Designing a Minibinder for YobA

A phenylalanine offers its aromatic ring from a loop of YobA, a protein from Burkholderiaceae and our target. Our binder is a helical protein of 92 residues. Every structure and outcome here comes from computer prediction, and none has been checked by experiment.

The target sequence: MLCAAALFVAQSAGAHVFPSQREPAAGSTVSAPAQVTITFDGPLEPAFSTLTVTDAAGKPVSAGNASIDAQQPDVISAPLRALAAGHYTVHWVAVASDGHRTHGDYSFDVK

The starting binder: LDALERALGSPEGVRRYLRALVLSLSRGPGRDDPERDRALVELIAFMRRVPRSKYAGAALEEFEELYREEPSPEFREKIRALYDRLAREAAQ

Predicted starting complex, target first:
Amino acid sequence: MLCAAALFVAQSAGAHVFPSQREPAAGSTVSAPAQVTITFDGPLEPAFSTLTVTDAAGKPVSAGNASIDAQQPDVISAPLRALAAGHYTVHWVAVASDGHRTHGDYSFDVK
Amino acid sequence: LDALERALGSPEGVRRYLRALVLSLSRGPGRDDPERDRALVELIAFMRRVPRSKYAGAALEEFEELYREEPSPEFREKIRALYDRLAREAAQ
Repeated sequence: MLCAAALFVAQSAGAHVFPSQREPAAGSTVSAPAQVTITFDGPLEPAFSTLTVTDAAGKPVSAGNASIDAQQPDVISAPLRALAAGHYTVHWVAVASDGHRTHGDYSFDVK
Repeated sequence: LDALERALGSPEGVRRYLRALVLSLSRGPGRDDPERDRALVELIAFMRRVPRSKYAGAALEEFEELYREEPSPEFREKIRALYDRLAREAAQ
């Protein structure tokens, strides 16, 4: 019932999009990944959607700009530098294809 | 929505509407709340209609003026890239 109510509110707010899958997963501990990937529950507008990763000191660790493959418009990824063991925060801004904006962050650890 | 339909009545209307949207999105701190978010929705609606219309040329002329005026080239590049992409998609 709560999920249905939340979905109803989101539906009435238009095409706002939220993460459906994260690699690495939120709160996970993983071997150093080469990239971060987020799959959303709808297509993204590449011009205004962003994805960045910072280390525990707040320093950026991305190796390049985030990108969205035109063949997979709901997937955004950002390449990473070689990561030391530690705690990392992913910061995302998603703009849906009709311009509605959402944002958030989550973290993962590297072992 | 009503504002976009009024703008699509003339080349001057299209240029004025585009300019207002770009300026709203480029304003500094303190204006990136609901007004900026709304301007983004309106800009996307504009970008879906205008490249397919007889006003595409007027929009491109206004981008050129905005490039000359706007001190933040990153923002101008982002908006122009969006327009060019949507124009290509509309042509397919």

That phenylalanine is target F48. At the outset, binder helix 3 lays L40, V41 and I44 across a patch that includes target F48, V95 and G99, while its R48 hydrogen-bonds to the backbone of target S97. From helix 5, K78 and I79 meet the ring, and R85 forms a salt bridge with target E45. Replacements are always in the binder, and we compare each candidate with the working design, the best so far.

Candidate 1. L43V+K78Y scores far below the starting design. L43, on helix 3, has no steady target contact, whereas K78 rests against target A47 and F48. Afterward the binder cannot be placed reliably. A rigid tyrosine may crowd that loop, but the shortened residue 43 could also be responsible.

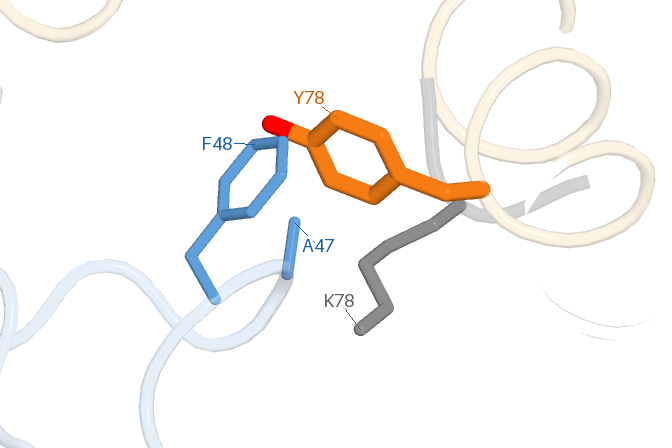
K78Y laid onto the earlier pose near target A47 and F48, with the old side chain gray, the new one orange and target residues blue. In every panel, a dashed line is a polar contact in that particular model; the text follows the consensus of the predictions, so the two can differ.

Candidate 2. K78M alone is computed to be unfavorable. Methionine keeps roughly lysine's reach toward target A47 and F48, yet the binding pose becomes uncertain. Perhaps the charged tip helps in this setting.

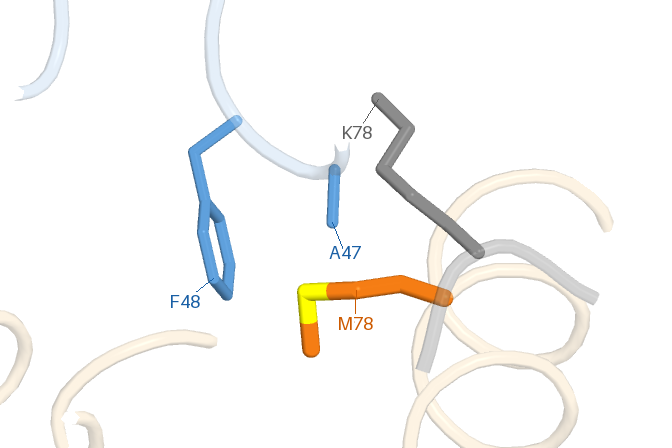
K78M beside target A47 and F48.

Candidate 3. D37G scores below the working design. The aspartate only grazes target G99 and R101, but with glycine no dependable pose emerges. Glycine may loosen helix 3, and it removes a negative charge near the target's arginine.

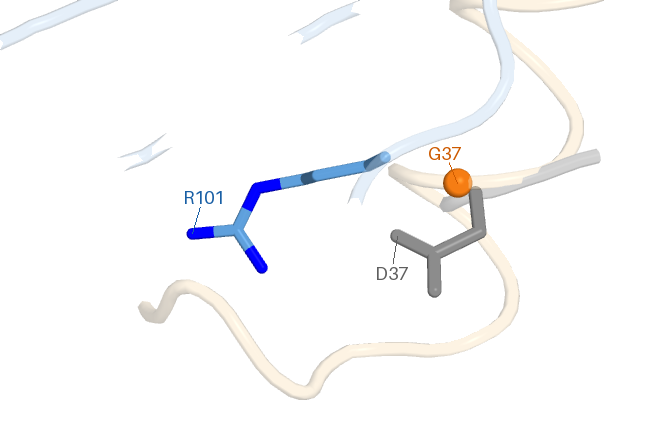
D37G near target R101.

Candidate 4. With L40S, the computed effect is unfavorable. Leucine covers target F48, V95 and G99, and with serine the placement is unresolved. A small polar side chain probably leaves this greasy patch poorly covered.

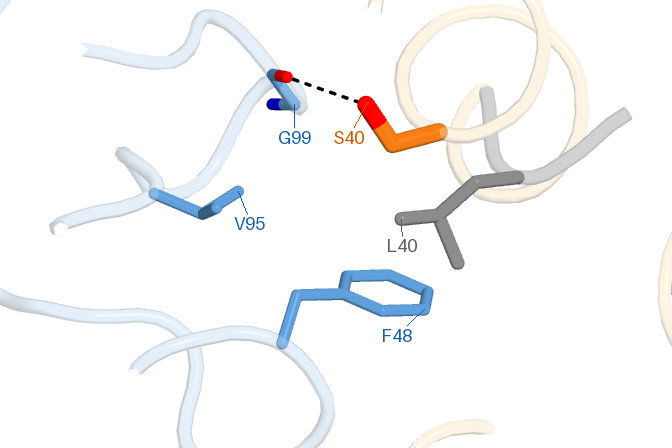
L40S with target F48, V95 and G99.

Candidate 5. R36Y scores far above the working design. The arginine on helix 3 has no lasting partner, while tyrosine lies against target R101. The preceding binder loop engages too: P29 meets R101, and G30 and R31 make backbone hydrogen bonds to target R101 and H103, respectively. An aromatic ring likely suits R101 better than another positive charge does. We carry Y36 forward.

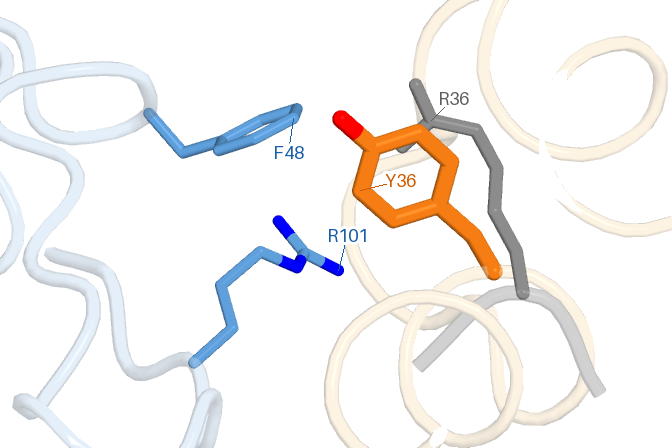
R36Y with target F48 and R101.

Candidate 6. V41N+R48H is computed to be strongly unfavorable. Residue 41 trades its packing against target G99 and H100 for a hydrogen bond to the backbone of target D98. The shorter histidine only brushes target S97. Despite added contacts with target F48 and E45, the recent gains at G30, R31 and Y36 disappear, which may outweigh the new hydrogen bond.

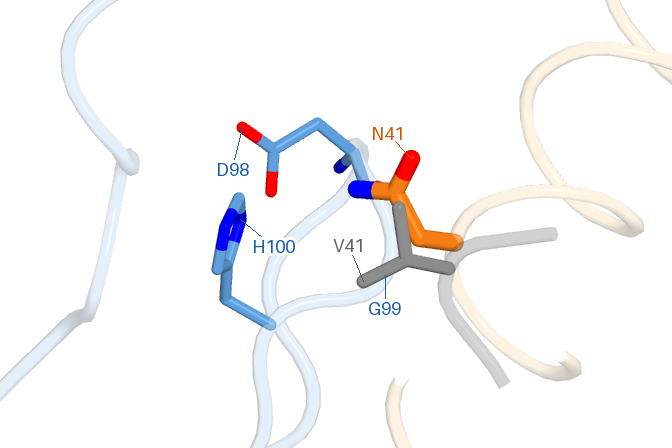
V41N with target D98, G99 and H100.

Candidate 7. R31F+V41T+R48Q lands far below the working design. In the binder loop, R31 has backbone hydrogen bonds to target R101 and H103 and a salt bridge to target D105; phenylalanine keeps none of them. T41 and Q48 only skim the target, and the binder shifts position. With so much weakened together, we cannot single out a cause.

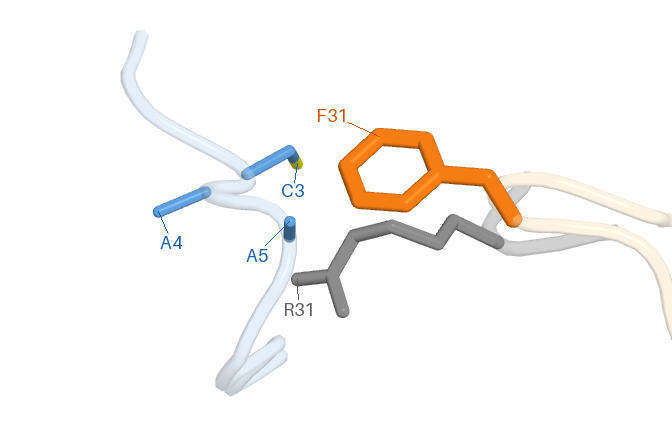
R31F, with the old binder laid onto the new pose, and target C3, A4 and A5.

Candidate 8. For P29W+L40Y+K78L, the computed result is highly unfavorable. Beforehand, P29 touches target R101, L40 covers the hydrophobic patch and K78 meets target A47. Afterward there is no trustworthy arrangement to inspect. The large rings may be hard to accommodate, though the lysine is gone as well.

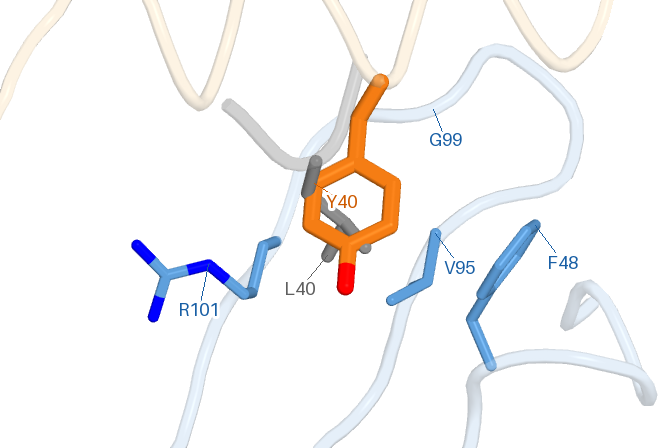
L40Y with target F48, V95, G99 and R101.

Candidate 9. Y36R+P51A+K78V scores well below the working design. Restoring arginine removes residue 36's contact with target R101, and P29 and R31 lose contacts too, although binder D32 gains a salt bridge to R101. V78 touches target F48 in place of A47, and position 51 stays off the interface. Given candidate 5, losing the tyrosine is a plausible contributor.

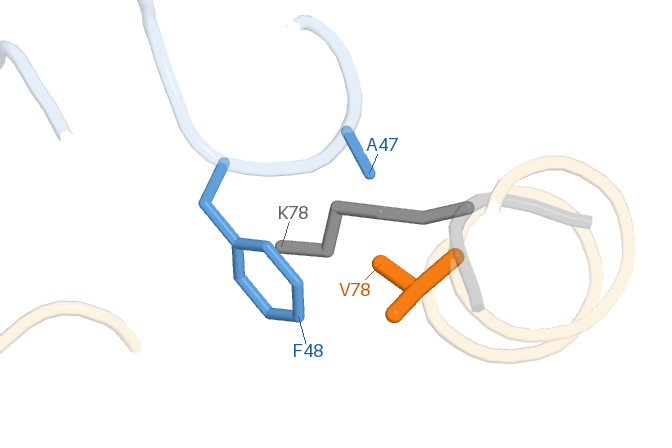
K78V near target A47 and F48, with the old binder laid onto the new pose.

Candidate 10. K78R scores about level with the working design. Where lysine leans against target A47, arginine hydrogen-bonds to its backbone. The charge is preserved, and the new bond brings no clear predicted benefit, so we keep lysine.

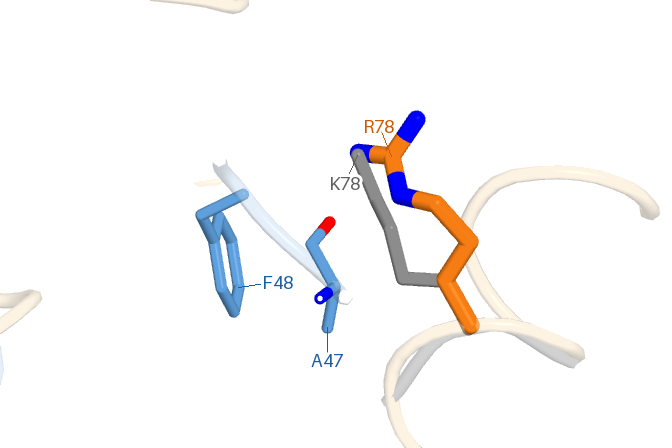
K78R near target A47 and F48, with the old binder laid onto the new pose.

Candidate 11. R48K+F75M+A81M is computed to be favorable. On helix 5, M81 reaches target P46 and A47, where alanine has no steady contact. K48 gives up the hydrogen bond to target S97, and position 75 remains unengaged. Elsewhere, binder L25 gains contact with target F48 while I79 loses it. The added nonpolar coverage from M81 is an appealing explanation, but it is not isolated. All three replacements enter the working design.

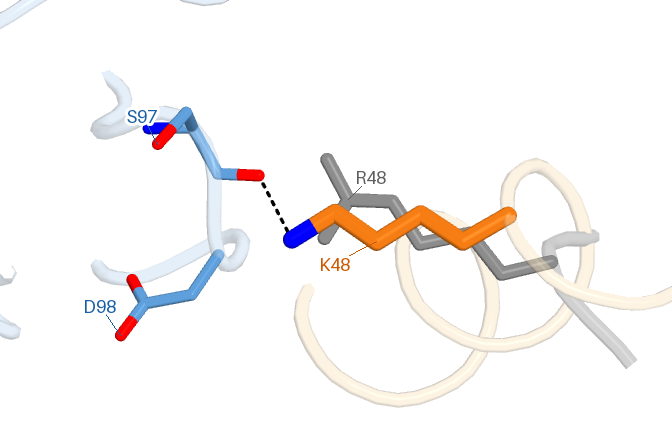
R48K beside target S97 and D98.

Candidate 12. L40F+K48S+L82M falls far below the working design. L40 and L82 flank target F48 from helices 3 and 5, while K48 lightly touches target S97 and D98. The candidate has no well-defined pose. As with tyrosine earlier, a ring at 40 may fit badly, but both rings arrive with other replacements.

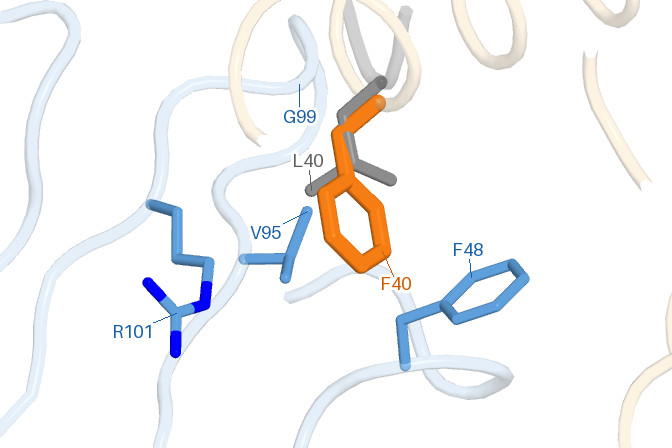
L40F with target F48, V95, G99 and R101.

Candidate 13. The computed effect of K78L is unfavorable. In this working design, lysine hydrogen-bonds to the backbone of target A47 and touches target F48. Leucine contacts both residues but cannot donate that bond, and binder M81 loses target P46. Either loss might contribute.

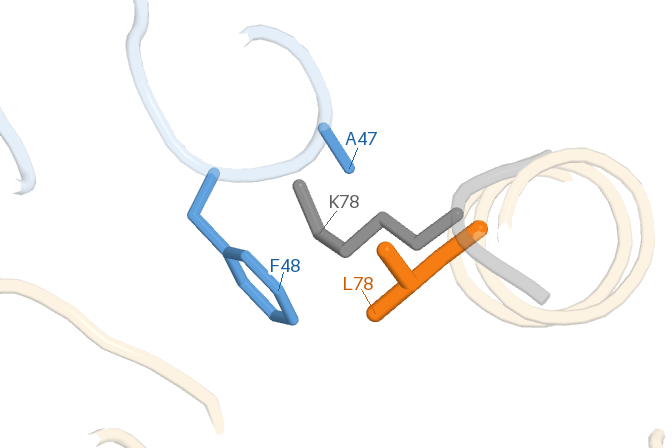
K78L beside target A47 and F48.

Candidate 14. G30W+K78V scores roughly even with the working design, which we retain. Valine also forfeits the hydrogen bond at target A47 while keeping nonpolar contact. Meanwhile W30 and R31 gain backbone hydrogen bonds to target R101, which G30 only grazes. The binder loop may offset a loss at 78, or valine may simply be tolerated.

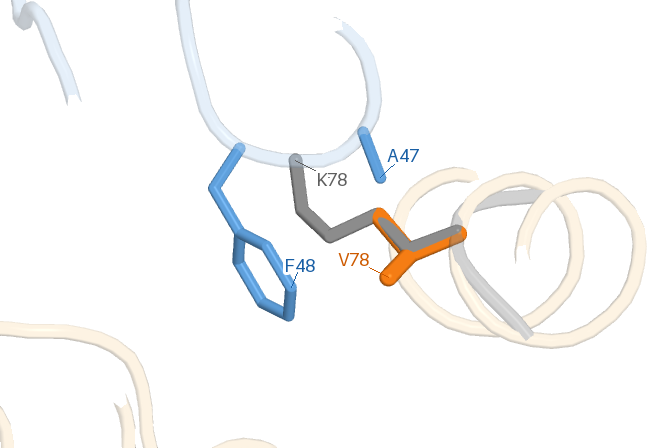
K78V near target A47 and F48, with the old binder laid onto the new pose.

Candidate 15. L25N+D33E+R85K is computed to be very unfavorable. It alters L25 on helix 2, which contacts target F48; loop residue D33, at the fringe of target R101; and R85, the partner of target E45. No reliable pose remains. Both charges are conserved, so we might suspect the polar asparagine, but the replacements cannot be separated.

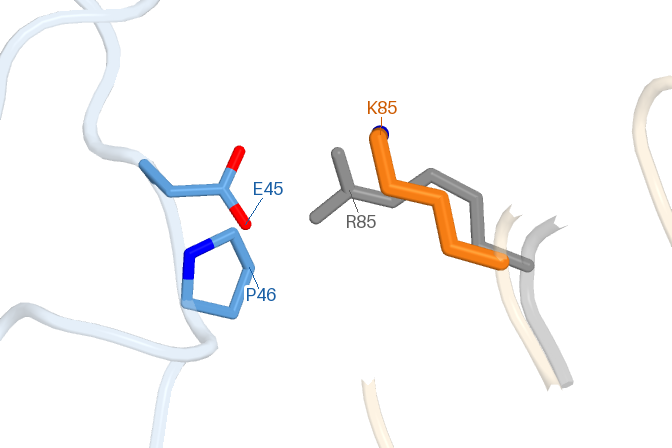
R85K laid onto the earlier pose, near target E45 and P46.

Candidate 16. L25M+P29I+R85S scores far below the working design. Methionine maintains the contact with target F48, but I29 lets go of target R101, and serine loses the salt bridge to target E45. A new bridge from binder D32 to R101 apparently does not compensate.

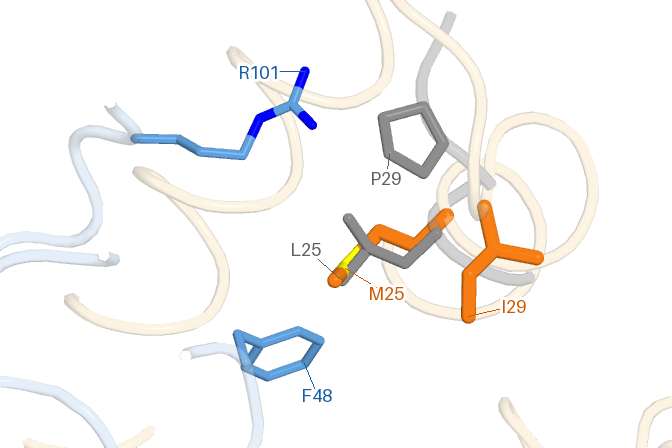
L25M and P29I with target F48 and R101.

Candidate 17. L40M+K78R scores above the working design. Methionine keeps target F48 and V95 and touches G99 instead of R101. R78 preserves lysine's contacts, including the hydrogen bond to target A47, and binder M75 now reaches the F48 ring. Since K78R is neutral in an earlier background, the flexible methionine may account for the gain, though it is never tried alone. We adopt both.

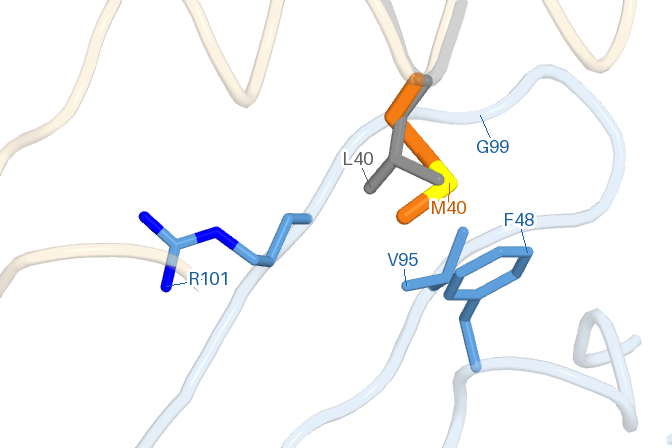
L40M with target F48, V95, G99 and R101.

Candidate 18. M40L+R85Q comes out as unfavorable in the computation. Leucine returns to its earlier contacts, with target R101 in place of G99. Neutral glutamine makes only a glancing contact with target E45. The lost salt bridge, the altered packing or both could explain the drop.

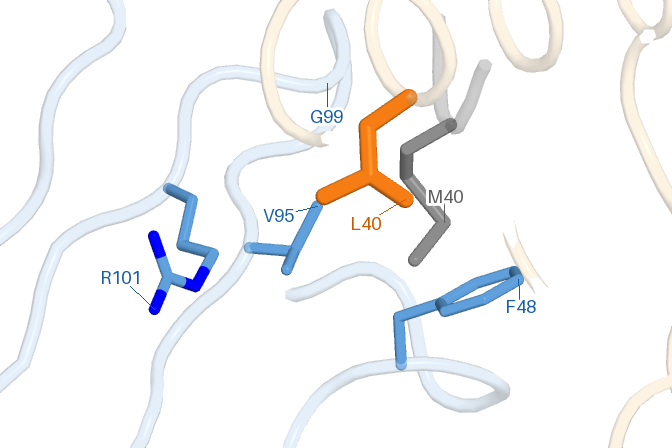
M40L with target F48, V95, G99 and R101.

Candidate 19. M40E scores far below the working design. Methionine's packing against target F48, V95 and G99 gives way to an uncertain pose. Burying a carboxylate against this nonpolar surface is probably costly, echoing the result with serine.

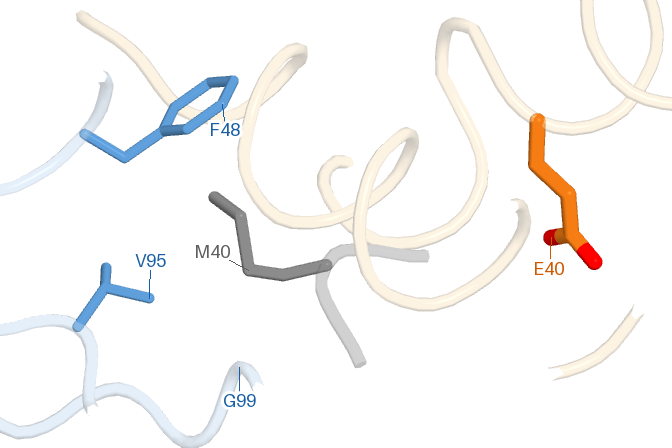
M40E laid onto the earlier pose, with target F48, V95 and G99.

Our best design is therefore candidate 17, carrying R36Y+L40M+R48K+F75M+K78R+A81M. It scores far above the start, and its interface is predicted with confidence.

The final sequence: LDALERALGSPEGVRRYLRALVLSLSRGPGRDDPEYDRAMVELIAFMKRVPRSKYAGAALEEFEELYREEPSPEMRERIRMLYDRLAREAAQ

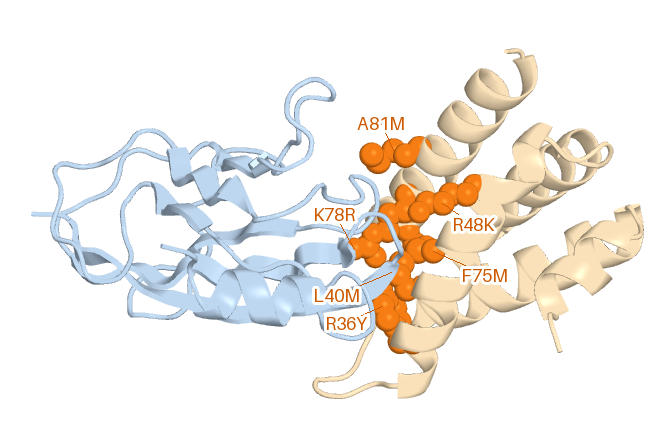
The final complex, with the target pale blue, the binder pale orange and side chains that differ from the start as orange spheres.

So what do the predictions favor against YobA? They favor surrounding target F48 with nonpolar side chains, here binder L25, M40, L43, M75 and L82. Position 40 suits methionine or leucine, and its neighbors V41 and I44 continue the cover over target G99. At target R101, they favor a tyrosine at binder 36, the clearest single gain, supported by P29 and the negative charge of D37.

Along the target loop from E45 to A47, the preferred design offers R85 for a salt bridge, M81 for nonpolar contact and a long basic residue at 78 for a backbone hydrogen bond. Binder K48 supplies another such bond to target S97. The evidence for the choices at 48, 81 and 85 comes only from combined replacements.

The predictions argue against serine or glutamate at binder 40, arginine at 36, glycine at 37, and methionine or leucine at 78. More tentatively, they discourage aromatic rings at 40, polar residues at 41 and giving up the arginine at 85.